# Side-chain replacements in a minibinder against a flavin reductase like domain-containing protein

Target, a flavin reductase like domain-containing protein: MDTKALRQALGGFATGVCVITAPDMDHVDGHIVGMTANSFSSVSLAPALVQWCLDLKAHRYAVYAQAPKFGINILSGSQEALSRRFARENAHIIPEEGLISPLHPLRLNNVAAFLACDLYEARMLGDHLVIVGEITHFEADPAQGGLTFFRGKYGQIGALS

Starting minibinder, 84 residues: MSEEEVEKETRKIIEERRAKGSKKKYLPIRLPSKDNPGDSLVAVVQILPGDKVNVIIVSRLERKYPHVKDVIERVFEEFGFEIQ

This is the structural model for those sequences.
Amino acid sequence: MDTKALRQALGGFATGVCVITAPDMDHVDGHIVGMTANSFSSVSLAPALVQWCLDLKAHRYAVYAQAPKFGINILSGSQEALSRRFARENAHIIPEEGLISPLHPLRLNNVAAFLACDLYEARMLGDHLVIVGEITHFEADPAQGGLTFFRGKYGQIGALS
Amino acid sequence: MSEEEVEKETRKIIEERRAKGSKKKYLPIRLPSKDNPGDSLVAVVQILPGDKVNVIIVSRLERKYPHVKDVIERVFEEFGFEIQ
């Protein structure tokens, strides 16, 4: 299988972009971590289930794979820099940065939507762990447009028909 | 997944933590499954100051195996922890 050609073909499916936030309970100051993902999809409304896919080789894989609670932060169109940061650096979020919303400890400021999740199930499929979350709390900002990703390029939601 | 397997694994994890002198605040309980080999996580135990613990069962298993949380909590209590 030509993986470069496969990735190119898969990139033909435009996606939103999210940052997955999770607690790192072993961090000396209790900071959370964040990583960019575009593999988010809804799964069910009753129960309210969503999923995303975690690369088995991801930095801090174990923090995400065992997180009993996590956040899905659906990025707004103005948040390309945030997406690039957490795609490159799967790093702790320092509270002094002002990125964390006062509304929820896993919620980033200015996102298009936030989903607070309990871990429902995780399944290893090939080279990824498919993580299913059960939504316990959600917020949306309908005034925010979404950040998009298409063929390796960031974009924004354009004119809606 | 049997209560006996959960109890045995929980004891093992507590004993290993104590033997290593671990200070980790986050203690996963894992039981491998033939039905879903990639999904081994049963619970996460949050270790709090003062040997207090909070046991969080993954939500799919919590409904399917309603007594698993109690089994884990009893083992932790046996080792001197206080359940939150």
């Amino acid at each position: 299988m030509d993986t470069k050609a496969l990735r190119q073909a898969l990139g033909g499916f435009a996606t939103g972009v999210c940052v997955i936030t999770a607690p790192d309970m072993d961090h000396v100051d209790g900071h959370i971590v964040g990583m960019t993902a575009n593999s988010f999809s809804s799964v069910s409304l009753a129960p309210a289930l969503v999923q995303w896919c975690l690369d088995l080789k991801a930095h801090r894989y174990a923090v995400y794979a065992q997180a009993p609670k996590f956040g899905i932060n659906i990025l707004s169109g103005s948040q390309e820099a945030l997406s690039r940061r957490f795609a490159r650096e799967n790093a702790h979020i320092i509270p002094e940065e002002g990125l964390i919303s006062p509304l929820h400890p896993l919620r980033l400021n200015n996102v298009a939507a936030f989903l607070a999740c309990d871990l429902y199930e995780a399944r290893m499929l090939g080279d990824h762990l498919v993580i299913v979350g059960e939504i316990t709390h959600f917020e949306a900002d309908p005034a925010q447009g979404g950040l998009t990703f298409f063929r390796g390029k960031y974009g924004q939601i354009g004119a809606l028909s | 997944m049997s209560e006996e397997e959960v109890e045995k694994e929980t004891r093992k994890i507590i004993e290993e933590r104590r033997a290593k002198g671990s200070k980790k605040k986050y203690l996963p309980i894992r039981l491998p499954s033939k039905d879903n080999p990639g999904d081994s996580l049963v619970a996460v135990v949050q270790i709090l100051p003062g040997d207090k613990v909070n046991v969080i069962i993954v939500s799919r298993l919590e409904r399917k195996y309603p007594h698993v949380k109690d089994v884990i909590e009893r083992v932790f209590e046996e080792f001197g922890f206080e359940i939150q």

The site comprised target strand residues K69, D118 to M124, E134 and T136, helix residues A65 and Q66, and loop residues M25, D26, A67 and P68. The starting binder's strands lay against target M25, Q66 and P68, while its second helix met L119, Y120 and the acidic E121 and E134. Nothing was assayed; all structures and effects on binding were predicted by a model.

## Trial 1: V58W

V58W replaced a binder loop valine that rested against target L119. With this replacement, the binder was expected to bind less tightly than the starting design, which remained the current lead. The variant could not be placed reliably on the target. The indole was probably too bulky for the space that valine filled.

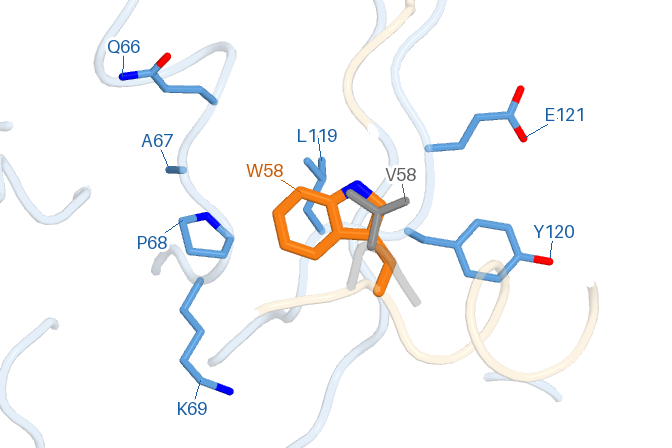
V58W laid onto the earlier design's pose near target P68, L119 and Y120, with the old side chain gray, the new one orange and target residues blue. Here and below, any dashes link polar atoms that lie close in one sampled model; the text goes by what most predictions agree on, which may be fewer bonds.

## Trial 2: S59W

Binder S59, in the second helix, shared a backbone hydrogen bond with target L119, touched Y120 and hydrogen-bonded to E134. The prediction for S59W was poorer binding than the current lead. No dependable binding arrangement emerged. A broad, rigid, mostly nonpolar ring may have fitted badly beside the E134 carboxylate.

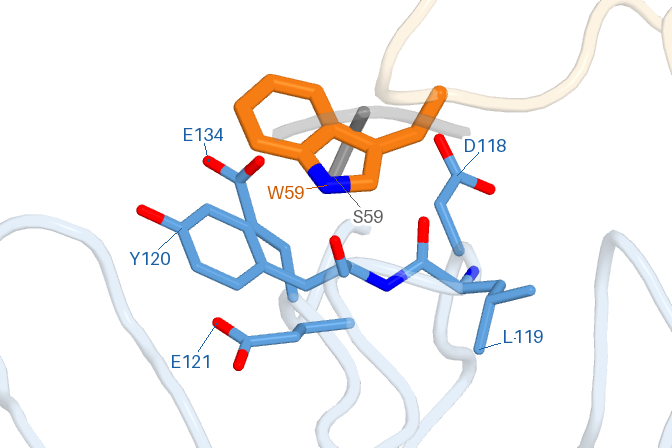
S59W beside target L119, Y120 and E134.

## Trial 3: I56Y

Binder I56, in the third strand, lay against target P68. I56Y was evaluated for its effect on binding, and the computed call was favorable, making this variant the current lead. The tyrosine also contacted P68, so no new partner explained the gain. Aromatic rings often stack well on proline, which may have improved the existing contact.

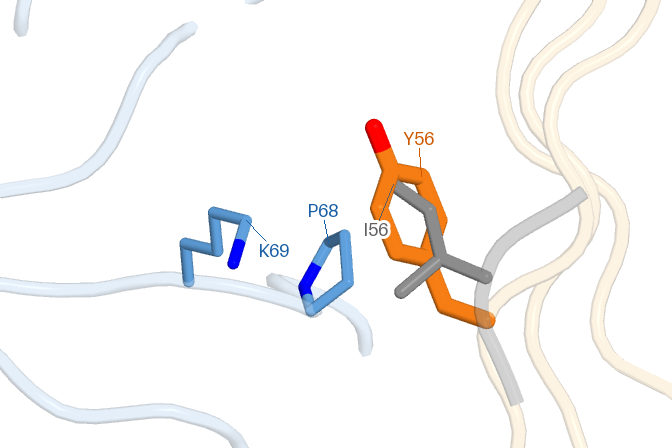
I56Y with target P68 and K69.

## Trial 4: V44K

In the current lead, binder V44 in the second strand touched target Q66. Predicted binding of the V44K variant was far weaker than that of the lead, and the replacement was dropped. Its position on the target was uncertain. Lysine likely brought too much length and polarity to a close contact, and it favors strands less than valine does.

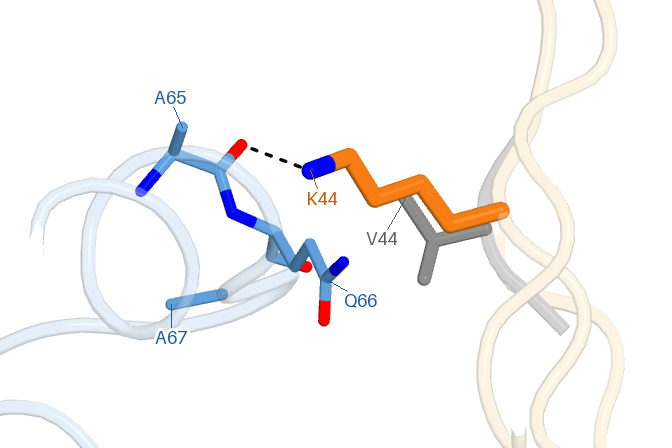
V44K next to target A65, Q66 and A67.

## Trial 5: Q46P

Binder Q46, also in the second strand, only grazed target M25. In the model, Q46P appeared to impair binding severely, and the current lead stood. No well-defined complex was obtained. Losing so faint a contact hardly explained the result; more likely proline, with its constrained backbone and missing amide hydrogen, disturbed the binder's sheet.

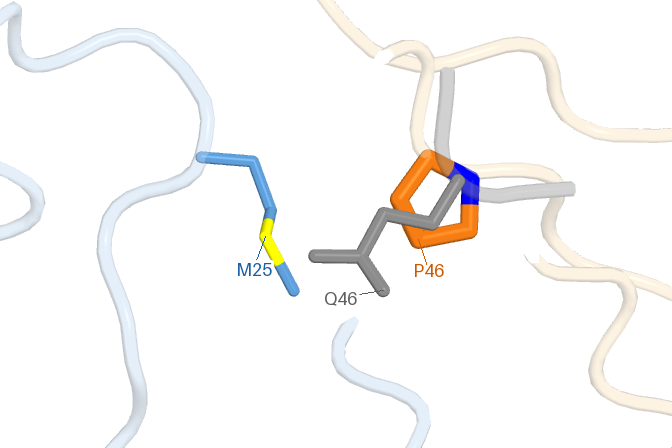
Q46P and target M25.

## Trial 6: P28A+R63K

Binder P28, in the first strand, rested on target Q66, and binder R63, in the second helix, formed a salt bridge with target E134. With P28A+R63K, the binder was expected to bind less tightly than the current lead, and neither replacement was kept. The new contacts could not be assigned with confidence. Alanine may have offered less packing surface, or lysine may have reached E134 less well, but the effects were not separated.

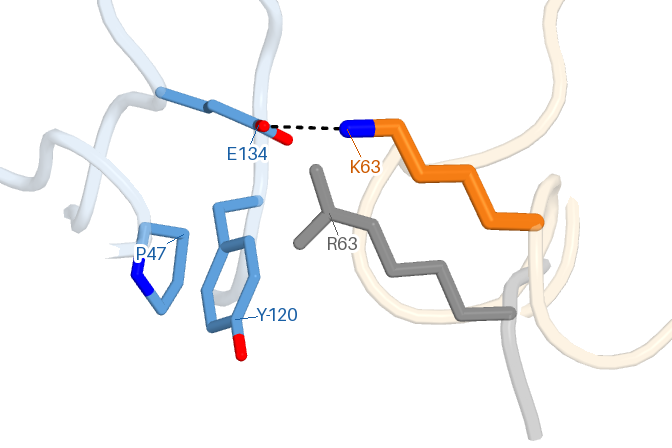
R63K with target P47, Y120 and E134.

## Trial 7: P28V+N36D

This pair altered binder P28, against target Q66, and binder loop residue N36, which brushed target R123. The prediction for P28V+N36D was much poorer binding, leaving the current lead unchanged. The variant had no reliable placement. Losing proline could have changed the local backbone, or aspartate could have been repelled by target E121, to which N36 hydrogen-bonded in the starting design. Neither replacement was tested alone.

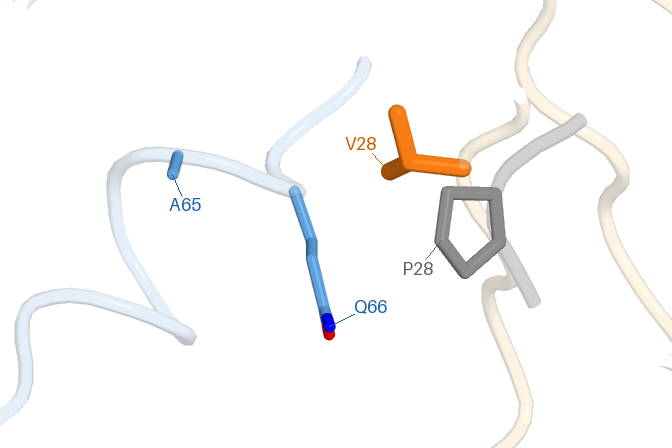
P28V near target A65 and Q66.

## Trial 8: Y26Q+S40A

Binder Y26, in the first strand, lay against target M25 and P68, whereas binder S40, in the second, had no persistent target contact. Y26Q+S40A was evaluated against the current lead, and the computed call was favorable. Both replacements were carried forward with I56Y.

Binder Q26 still touched target M25 and now hydrogen-bonded to the backbone of Q66, while A40 remained without a lasting contact. Binder V44 also gained contact with target P68, and binder Y56 with target K69. The slimmer glutamine may have let the sheet settle closer, although a contribution from S40A could not be excluded.

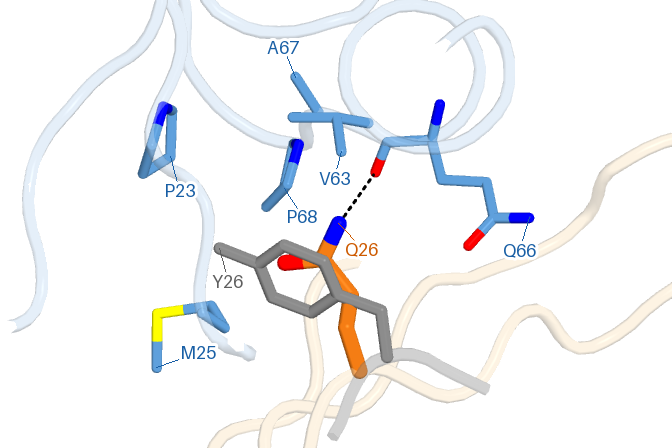
Y26Q among target M25, Q66 and P68.

## Trial 9: V58Y

V58Y replaced the binder loop valine that sat against target L119. This variant's predicted binding was far weaker than that of the current lead, so valine stayed. No trustworthy complex was modelled. Together with V58W, the result suggested that this position had no room for a large aromatic ring.

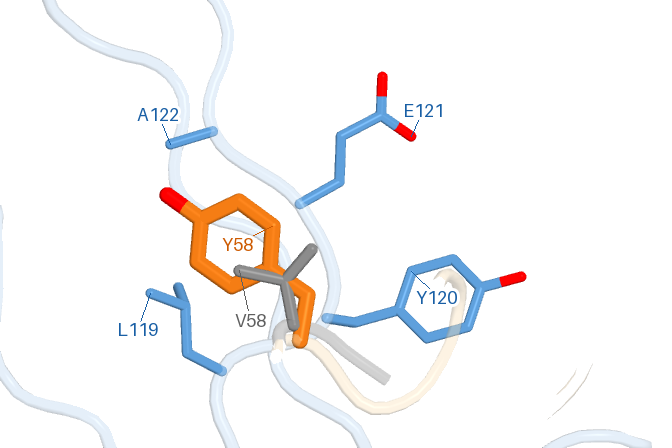
V58Y alongside target L119, Y120, E121 and A122.

## Trial 10: V44N

Binder V44 now touched both Q66 and P68 of the target. V44N appeared to impair predicted binding greatly and was not retained. The binding geometry was unresolved. Asparagine is uncharged and close to valine in size, so what it shared with V44K was probably the loss of a nonpolar, strand-favoring side chain.

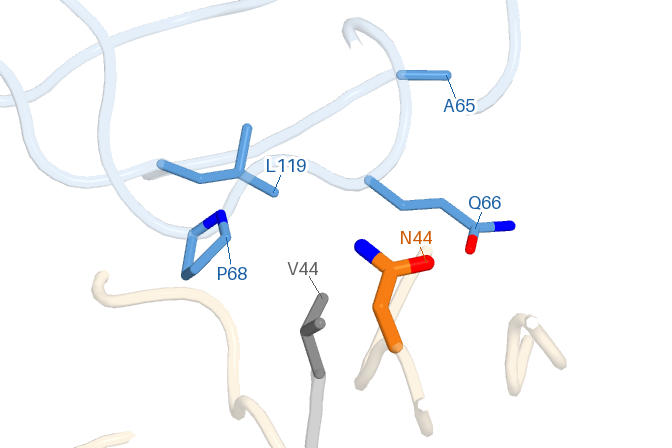
V44N with target A65, Q66, P68 and L119.

## Trial 11: K25H+R60F

Binder loop residue K25 touched target M25 and made a backbone hydrogen bond to D26. Binder R60, in the second helix, lay against target Y120 and E121, with a backbone hydrogen bond to the former and a salt bridge to the latter. With K25H+R60F, the binder was expected to bind less tightly, and the current lead was kept.

H25 preserved the lysine's contacts and added a hydrogen bond to the target M25 backbone. F60 retained the packing but lost both the salt bridge and the backbone bond. Binder Q26 also lost its bond to target Q66, and binder Y56 its contact with target K69. The polar losses at position 60 were a plausible cause, but neither replacement was isolated.

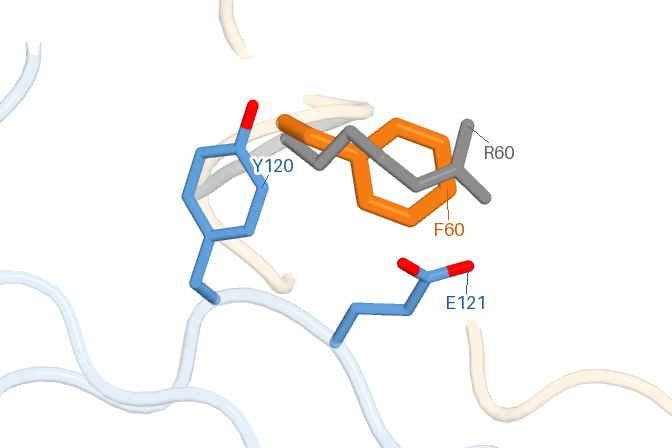
R60F beside target Y120 and E121.

## Trial 12: Q46R

In the current lead, binder Q46 rested against target M25. The prediction for Q46R was essentially unaffected binding, so glutamine remained. Arginine touched target P68 as well as M25. The added contact may have been worth little, or been offset by the cost of ordering a long side chain.

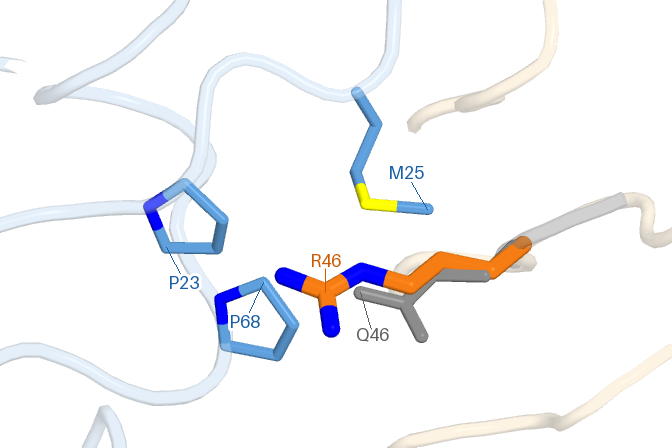
Q46R near target P23, M25 and P68.

## Trial 13: S59R

Binder S59 still touched target Y120 and hydrogen-bonded to E134 and the L119 backbone. When S59R was evaluated for its effect on binding, the computed call was strongly favorable, and the variant became the current lead.

R59 kept the backbone bond, lay along target D118, L119 and Y120, and formed salt bridges with D118 and E134. Neighboring binder V58 shifted its contact from target L119 to Y120. Unlike tryptophan, arginine combines a flexible stem with a positive tip, which probably let it follow the target strand and pair with the carboxylates.

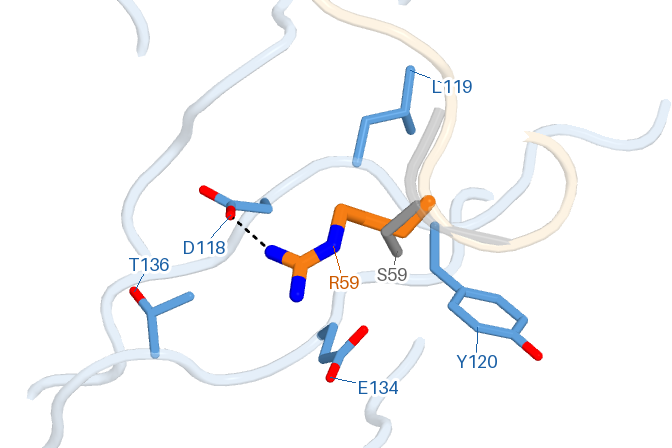
S59R with target D118, L119, Y120 and E134.

## Trial 14: Q46Y

Q46Y replaced the binder glutamine lying against target M25. Modelled binding of this variant was weaker than that of the current lead, and it was set aside. Tyrosine contacted target M25 and P68, but binder Q26 lost its contact with M25. Since arginine had reached the same residues without penalty, the rigid ring may have crowded its neighbor where a flexible chain could adjust.

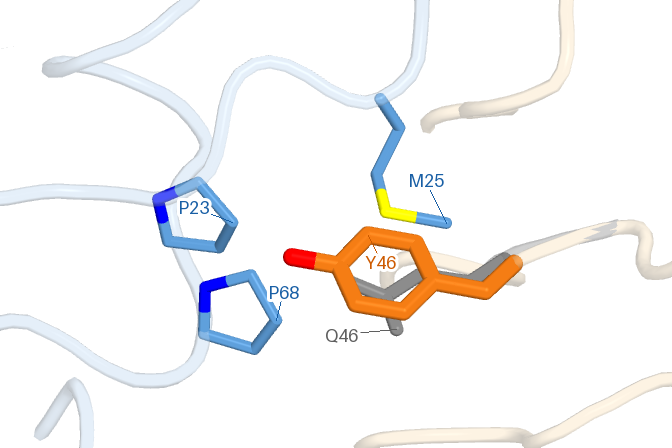
Q46Y near target P23, M25 and P68.

## Trial 15: R59P

Binder R59 bridged target D118 and E134, lay along D118 to Y120 and shared a backbone hydrogen bond with L119. In the model, R59P appeared to impair binding sharply relative to the current lead, and arginine was retained. The variant could not be positioned with confidence. Proline has neither a positive charge nor an amide hydrogen, so it likely forfeited the salt bridges and may have disrupted the backbone pairing.

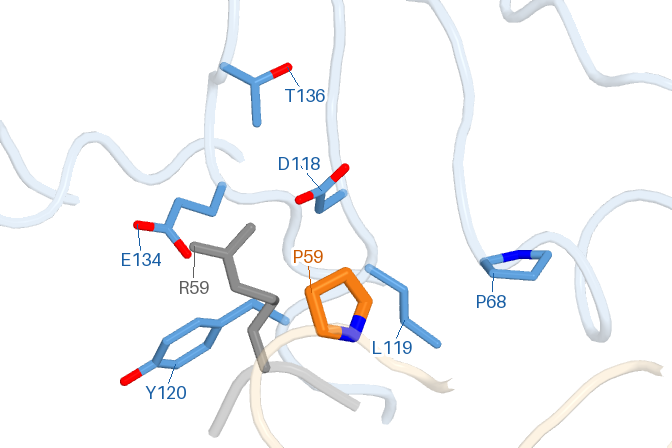
R59P with target D118, L119, Y120 and E134.

## The final design

The best design overall was that of trial 13, carrying Y26Q+S40A+I56Y+S59R. It was predicted to bind far better than the starting design, and its interface was modelled with confidence.

Final sequence: MSEEEVEKETRKIIEERRAKGSKKKQLPIRLPSKDNPGDALVAVVQILPGDKVNVYIVRRLERKYPHVKDVIERVFEEFGFEIQ

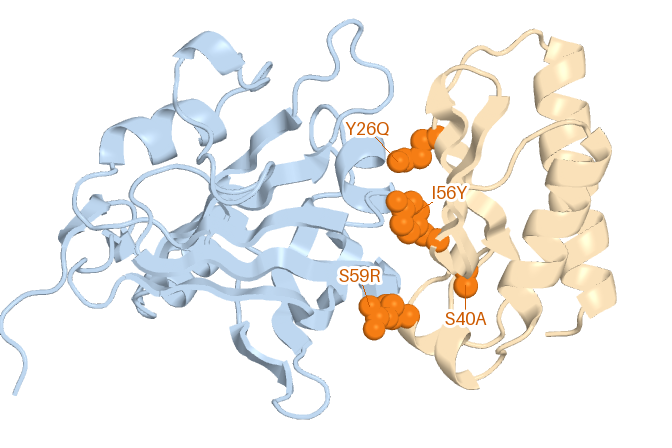
The final complex, with the target pale blue, the binder pale orange and side chains that differ from the start as orange spheres.

## What the predictions favored

The predictions favored positive side chains on the binder's second helix, facing the target's acidic strands. Binder R59 paired with target D118 and E134, R60 with E121, and R63 with E134, while backbone hydrogen bonds tied positions 59 and 60 to target L119 and Y120.

Around target M25, Q66 and P68, the favored binder had an aromatic ring at 56, a compact nonpolar valine at 44 and a flexible glutamine or arginine at 46. It also carried a hydrogen-bonding glutamine at 26 and retained K25 and P28, although these positions were varied only in pairs. Binder position 58, beside target L119 and Y120, did best with its small valine.

The predictions argued against large aromatics at binder position 58, lysine or asparagine at 44, proline or tyrosine at 46, and proline or tryptophan at 59. Paired replacements that removed P28, R60 or R63 also lowered expected binding. Extra packing contacts alone did not ensure a predicted gain; the largest came where packing was joined by complementary charge and an intact backbone hydrogen bond.